Target, a surface antigen domain-containing protein from Ramlibacter: MQPLAWTLLAGLGVACPLAWSQGVRSAQDTPLAMFDDEDIRLMQGAIQQALDSGQRVEWRNDKTRSRGTATPSPAATENCRNLAVENRHKSKVGNMKYQFCKVDGTWKAVS

Starting nanobody, numbered sequentially like the target: DVQLVESGGGLVQPGGSLRLSCAASESIQRLPMMAWYRQGPGEQRELVAVIIFDDLTQYADSVKGRFTISRDNAKNMVYLLMSNLRPEDTAVYYCNRSVNSPWGQGTQVTVSS

Every structure and every effect on binding described here came from computation, not experiment.

## Mutant 1

Replacing I with V at position 52, R with S at 97 and S with E at 98 was predicted to make the nanobody bind far less strongly. No reliable pose emerged. In the starting design, which remained the incumbent (the best so far), I52 lay against target L32 and M43, while R97 formed a salt bridge and S98 a hydrogen bond with target D37. Removing a positive charge and adding a negative one probably suited this acidic patch poorly.

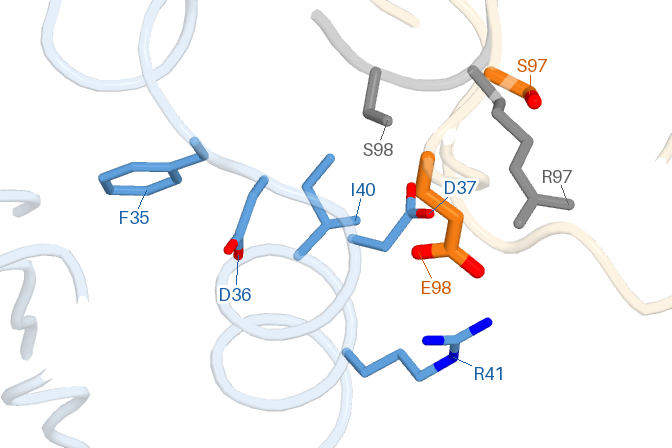
S to E at 98 and R to S at 97, overlaid on the earlier pose near target D36 and D37, with old side chains gray, new ones orange and target residues blue. Dashes in these pictures mark polar contacts in a single prediction; the text counts only contacts that most of the models share.

## Mutant 2

The mutant with F to W at position 53, R to D at 97 and N to D at 100 was expected to bind far less tightly than the incumbent. It could not be placed confidently. Binder F53 had touched target Q44 and I47, and the two new aspartates replaced residues facing target D37 and D36, suggesting charge repulsion.

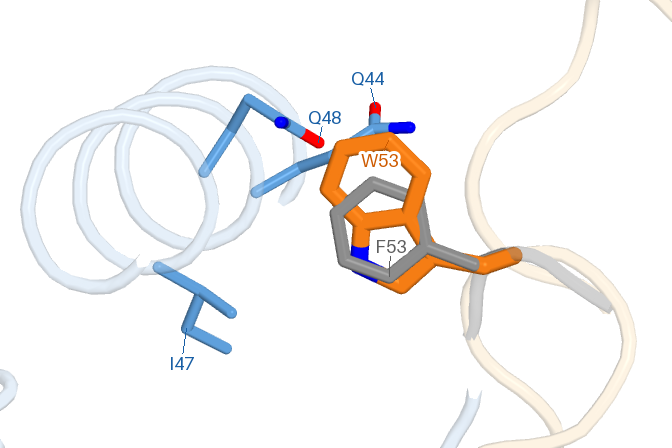
F to W at 53, overlaid on the earlier pose beside target Q44, I47 and Q48.

## Mutant 3

Relative to the incumbent, T to K at position 57 and R to Y at 97 made a poorer predicted binder, again with an uncertain pose. Binder T57 had made a backbone hydrogen bond with target Y98, which lysine could in principle keep. Tyrosine, however, could not supply the salt bridge to target D37.

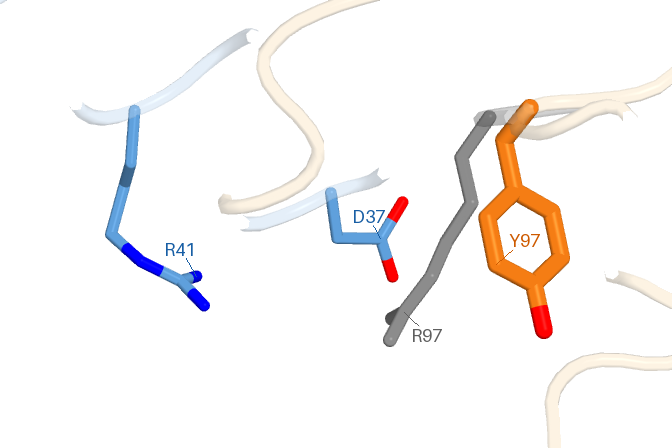
R to Y at 97, with target D37 and R41.

## Mutant 4

With R to N at position 97 and S to D at 98, the nanobody was modelled to bind less strongly. No dependable pose was found. As in the first mutant, the CDR3 loop exchanged a positive charge for a negative one beside target D36 and D37, a plausible cause.

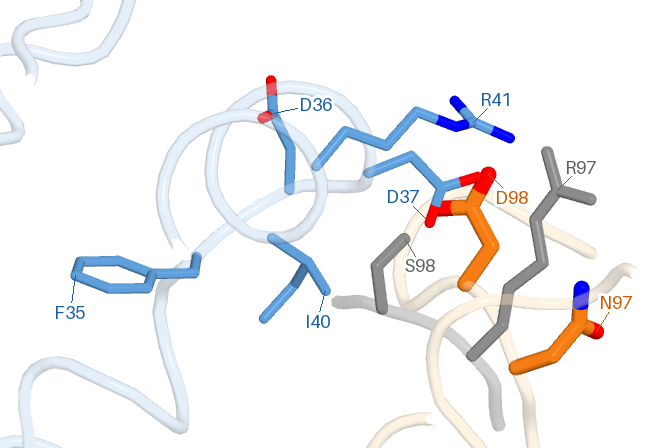
S to D at 98 and R to N at 97, near target D36, D37 and R41.

## Mutant 5

The mutant carrying D to G at position 55, T to W at 57 and V to A at 99 was predicted to bind far more tightly, and became the incumbent. The pose shifted. Binder A99 left valine's contact with target M34 for target A33, forming a backbone-to-backbone hydrogen bond. Binder W57 kept the backbone bond to target Y98, while G55 lost aspartate's bond to target A109. Binder R30 and P32 also reached target R41. The gain may have reflected this overall reseating, and no single replacement could be credited.

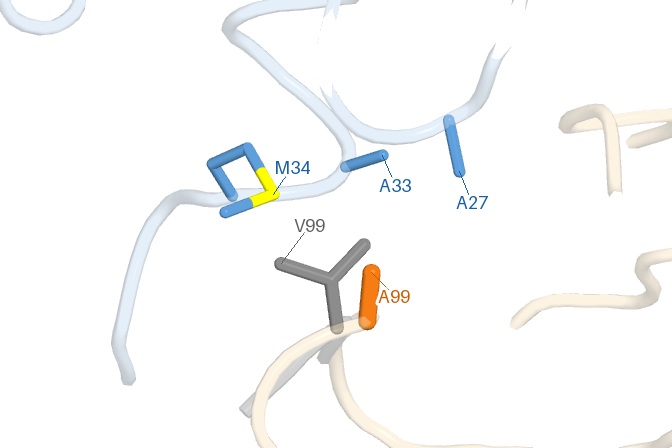
V to A at 99, with the old binder overlaid on the new pose near target A27, A33 and M34.

## Mutant 6

Together, M to K at position 33, L to M at 56 and S to R at 98 gave a far poorer predicted binder. Binder K33 hydrogen-bonded to the backbone of target L32, A33 and F35. Binder M56 added target I47 to leucine's contacts with Y98 and F100, and binder R98 met target D36. A few contacts elsewhere disappeared, but the contacts did not readily explain so large a loss.

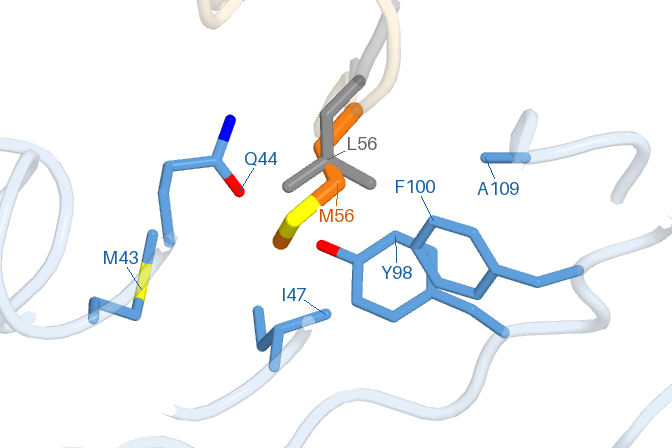
L to M at 56, among target I47, Y98 and F100.

## Mutant 7

After M to F at position 33, V to I at 50 and Q to Y at 58, the nanobody was expected to bind far less strongly. Its pose was unreliable. Binder M33 and V50 had both rested on target L32, and binder Q58 on target M96, so three bulkier side chains may have crowded this hydrophobic patch.

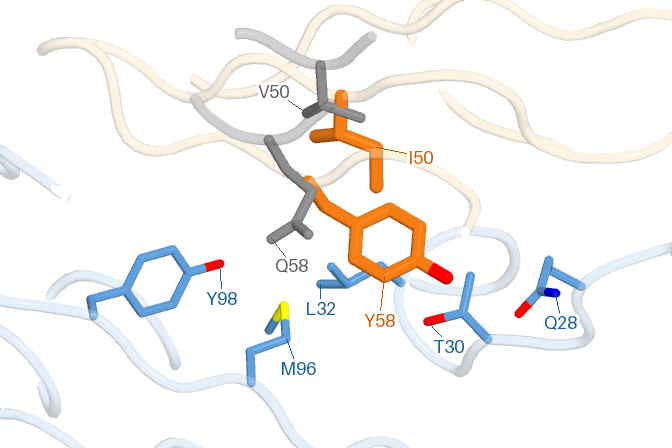
Q to Y at 58 and V to I at 50, near target L32, M96 and Y98.

## Mutant 8

The mutant with P to G at position 32 and F to N at 53 was computed to bind far less tightly. Binder P32 had lain against target D37, I40 and R41, whereas glycine held no steady contact in the shifted pose. Binder N53 only grazed target Q44, as phenylalanine had. Removing both rings may have left too little support against the target's helix.

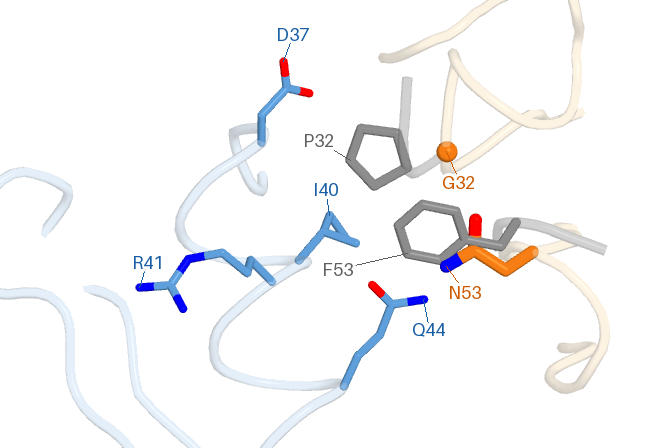
P to G at 32 and F to N at 53, beside target D37, I40, R41 and Q44.

## Mutant 9

Compared with the incumbent, F to L at position 53, R to Q at 97 and N to E at 100 made a far poorer predicted binder, with no trustworthy pose. Binder F53 and N100 had made only marginal contacts, making the lost salt bridge to target D37 the likeliest cause.

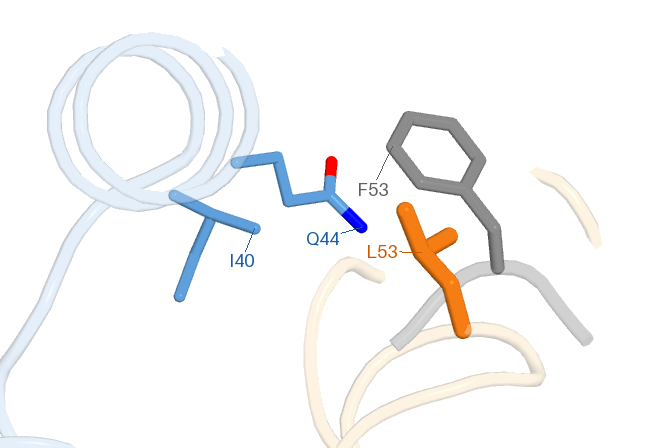
F to L at 53, with target I40 and Q44.

## Mutant 10

Given I to L at position 52, Q to W at 58 and S to R at 98, the nanobody was predicted to bind more strongly, and all three were carried forward. Binder W58 spanned target L32 and M96, where glutamine had reached only M96. Binder R98 added a second salt bridge to target D37, and position 52 moved from target I40 to Q44. Broader hydrophobic cover and complementary charge probably helped, although R98 had also appeared in the unfavorable sixth mutant.

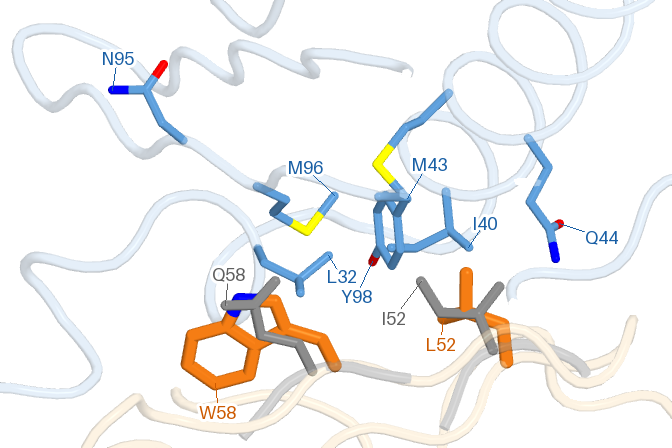
Q to W at 58 and I to L at 52, near target L32, I40, Q44 and M96.

## Mutant 11

The mutant bearing P to Q at position 32, L to Y at 52 and W to Y at 58 was expected to bind less tightly than the new incumbent. Binder Y52 reached target L32, I40 and M43 as well as Q44, and binder Y58 kept tryptophan's partners. However, binder Q32 lost target I40, and framework contacts with target S26 and A33 vanished. The larger residue at 52 may have displaced its neighbors.

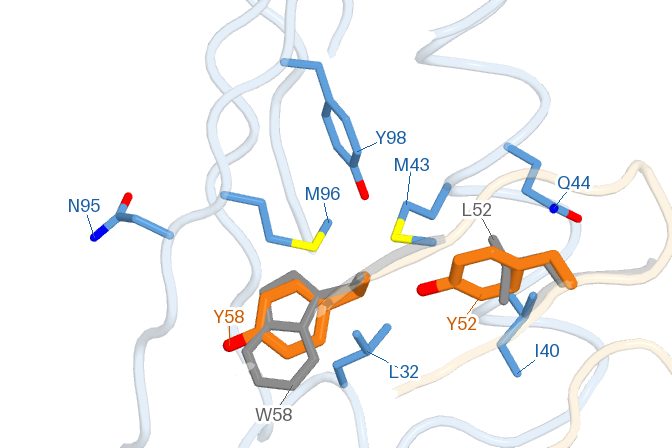
L to Y at 52 and W to Y at 58, near target L32, I40, M43 and M96.

## Mutant 12

Combining L to P at position 52, L to W at 56 and N to T at 100 produced a poorer predicted binder. Binder T100 settled against target M34, but P52 barely reached target Q44. Binder W56 exchanged target Y98 for M43, and neighboring W57 also stopped packing against Y98. A looser fit of CDR2 on the target's strands was a possible explanation.

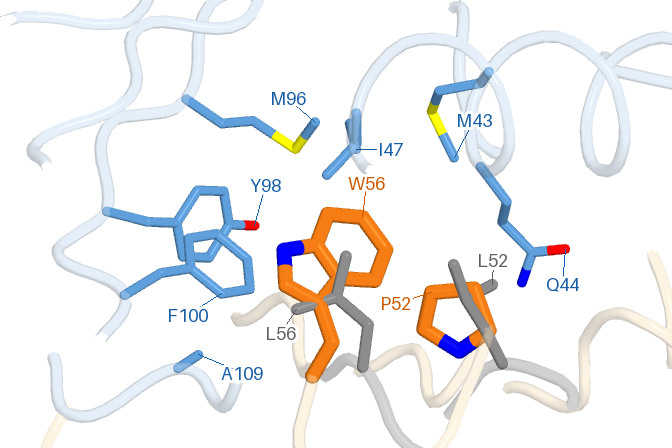
L to W at 56 and L to P at 52, near target M43, Q44, Y98 and F100.

## Mutant 13

With R to G at position 30 and D to P at 54, the nanobody was modelled to bind far less strongly. Binder G30 gained a backbone bond to target R41, but proline could not reproduce aspartate's hydrogen bond to target Q44. Binder L52 and W57 lost packing too, suggesting that the rigid ring disturbed CDR2.

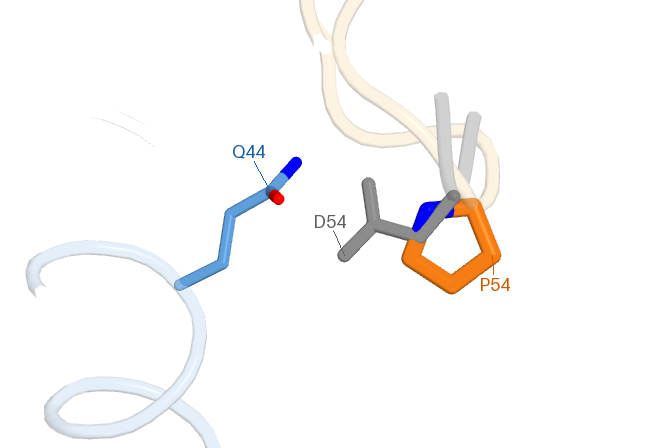
D to P at 54, beside target Q44.

## Mutant 14

The mutant with R to D at position 30, W to L at 58 and A to Y at 99 was predicted to bind far less tightly. Binder L58 and Y99 both touched more target residues than before, while D30 had no steady partner and L56 lost target Y98. Leucine's smaller surface may have mattered, but the contacts left the size of the drop unexplained.

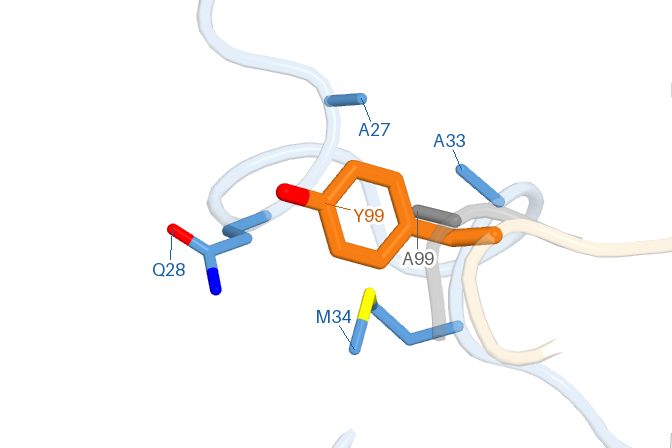
A to Y at 99, with target A27, Q28, A33 and M34.

## Mutant 15

Relative to the incumbent, L to P at position 56 and R to Y at 97 made a far poorer predicted binder. Neither new residue held a steady contact, so leucine's packing on target Y98 and F100 and arginine's salt bridge to target D37 both went. Binder W57 picked up target I47 and F100, apparently without compensating.

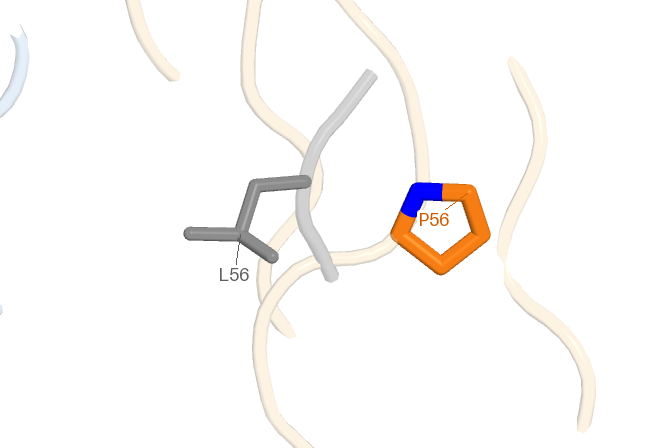
L to P at 56, with the old binder overlaid on the new pose and no target residue close enough to draw.

## Mutant 16

After P to G at position 32 and M to K at 33, the nanobody was expected to bind more strongly, and this mutant became the incumbent. Binder G32 traded proline's packing for a backbone bond to target D37. Binder K33 kept methionine's contact with target I40 and added hydrogen bonds to the backbone of target L32 and F35. Binder F53 gained target I40 and R41, although R98 lost its salt bridge. Each replacement had appeared earlier in a losing mutant, so context evidently mattered; glycine's flexibility perhaps helped lysine settle.

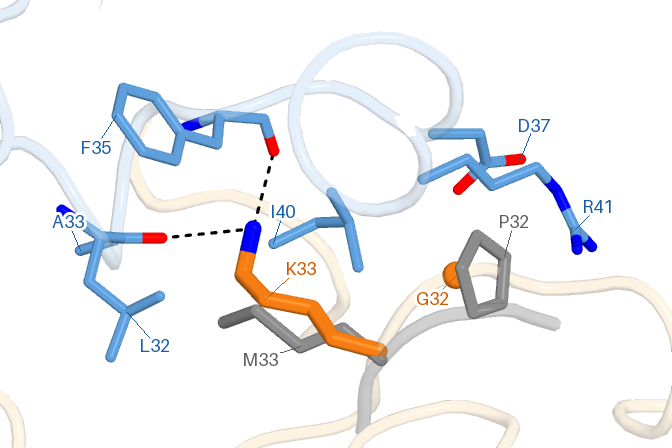
M to K at 33 and P to G at 32, near target L32, F35, D37 and I40.

## Mutant 17

The mutant with L to I at position 31, V to T at 50 and L to V at 56 was computed to bind far less tightly. Binder I31 lost a marginal contact, the more polar T50 only brushed target L32, and V56 no longer reached target Y98 or F100. These modest changes probably weakened two hydrophobic contacts at once.

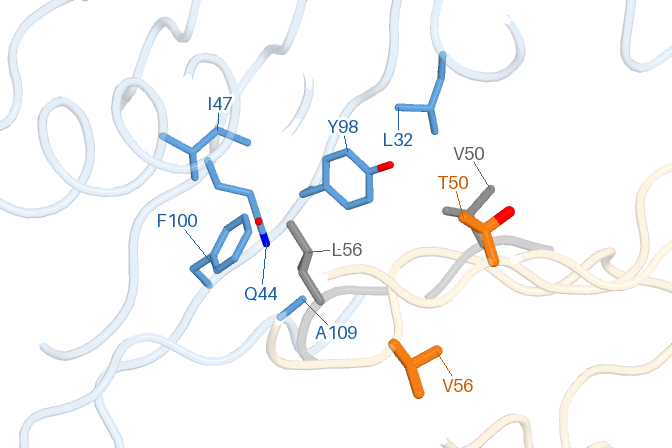
L to V at 56 and V to T at 50, with target L32, Y98 and F100.

## Mutant 18

Together, L to S at position 31 and L to Q at 52 gave a roughly equivalent predicted binder, and the incumbent stayed. Position 31 remained peripheral, while binder Q52 kept the contact with target I40 and added a hydrogen bond to target Q44. Both sites seemed to tolerate polar residues.

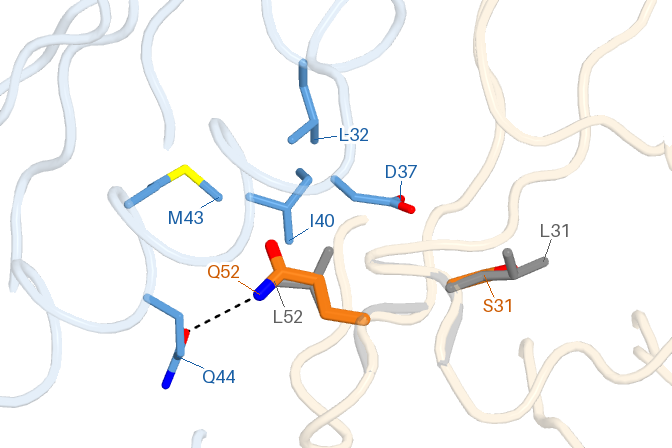
L to Q at 52 and L to S at 31, near target D37, I40 and Q44.

## Mutant 19

With R to Q at position 30, K to G at 33 and W to I at 58, the nanobody was predicted to bind far less strongly, and no confident placement emerged. Glycine could not supply lysine's hydrogen bonds, and isoleucine offered less surface for target L32 and M96. Either loss could have contributed, as could the change at 30.

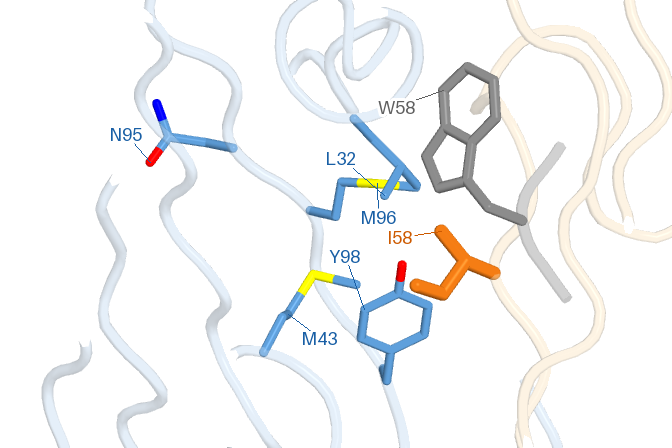
W to I at 58, near target L32, M96 and Y98.

## What the predictions favored

The best design was mutant 16, predicted to bind far more strongly than the starting nanobody, with a confident interface: DVQLVESGGGLVQPGGSLRLSCAASESIQRLGKMAWYRQGPGEQRELVAVILFDGLWWYADSVKGRFTISRDNAKNMVYLLMSNLRPEDTAVYYCNRRANSPWGQGTQVTVSS

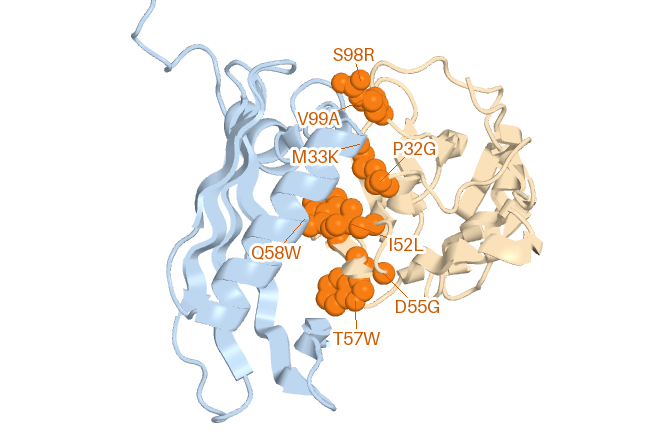
The final complex, with the target pale blue, the binder pale orange and side chains that differ from the start as orange spheres.

Because replacements always came in groups, the preferences at individual positions remained inferences. Around the target's acidic D36 and D37, the predictions favored positive side chains. Every mutant that replaced binder R97, the salt-bridge partner of D37, fared worse. Binder R98 lay alongside target D36, and binder K33, next to a flexible G32, bonded to the nearby target backbone.

On the hydrophobic surface, they favored binder V50 against target L32, a broad W58 across target L32 and M96, and L56 against target Y98 and F100. Binder W57 and A99 combined packing with backbone bonds to target Y98 and A33, respectively. Along the target helix bearing I40, R41 and Q44, they favored an aromatic F53, a hydrogen-bonding D54 and retention of R30 on the binder, with leucine or glutamine at 52.

The choices to avoid were acidic residues at binder positions 97, 98 and 100, prolines at 52, 54 and 56, and smaller side chains at 58. Additional contacts alone did not reliably improve predicted binding.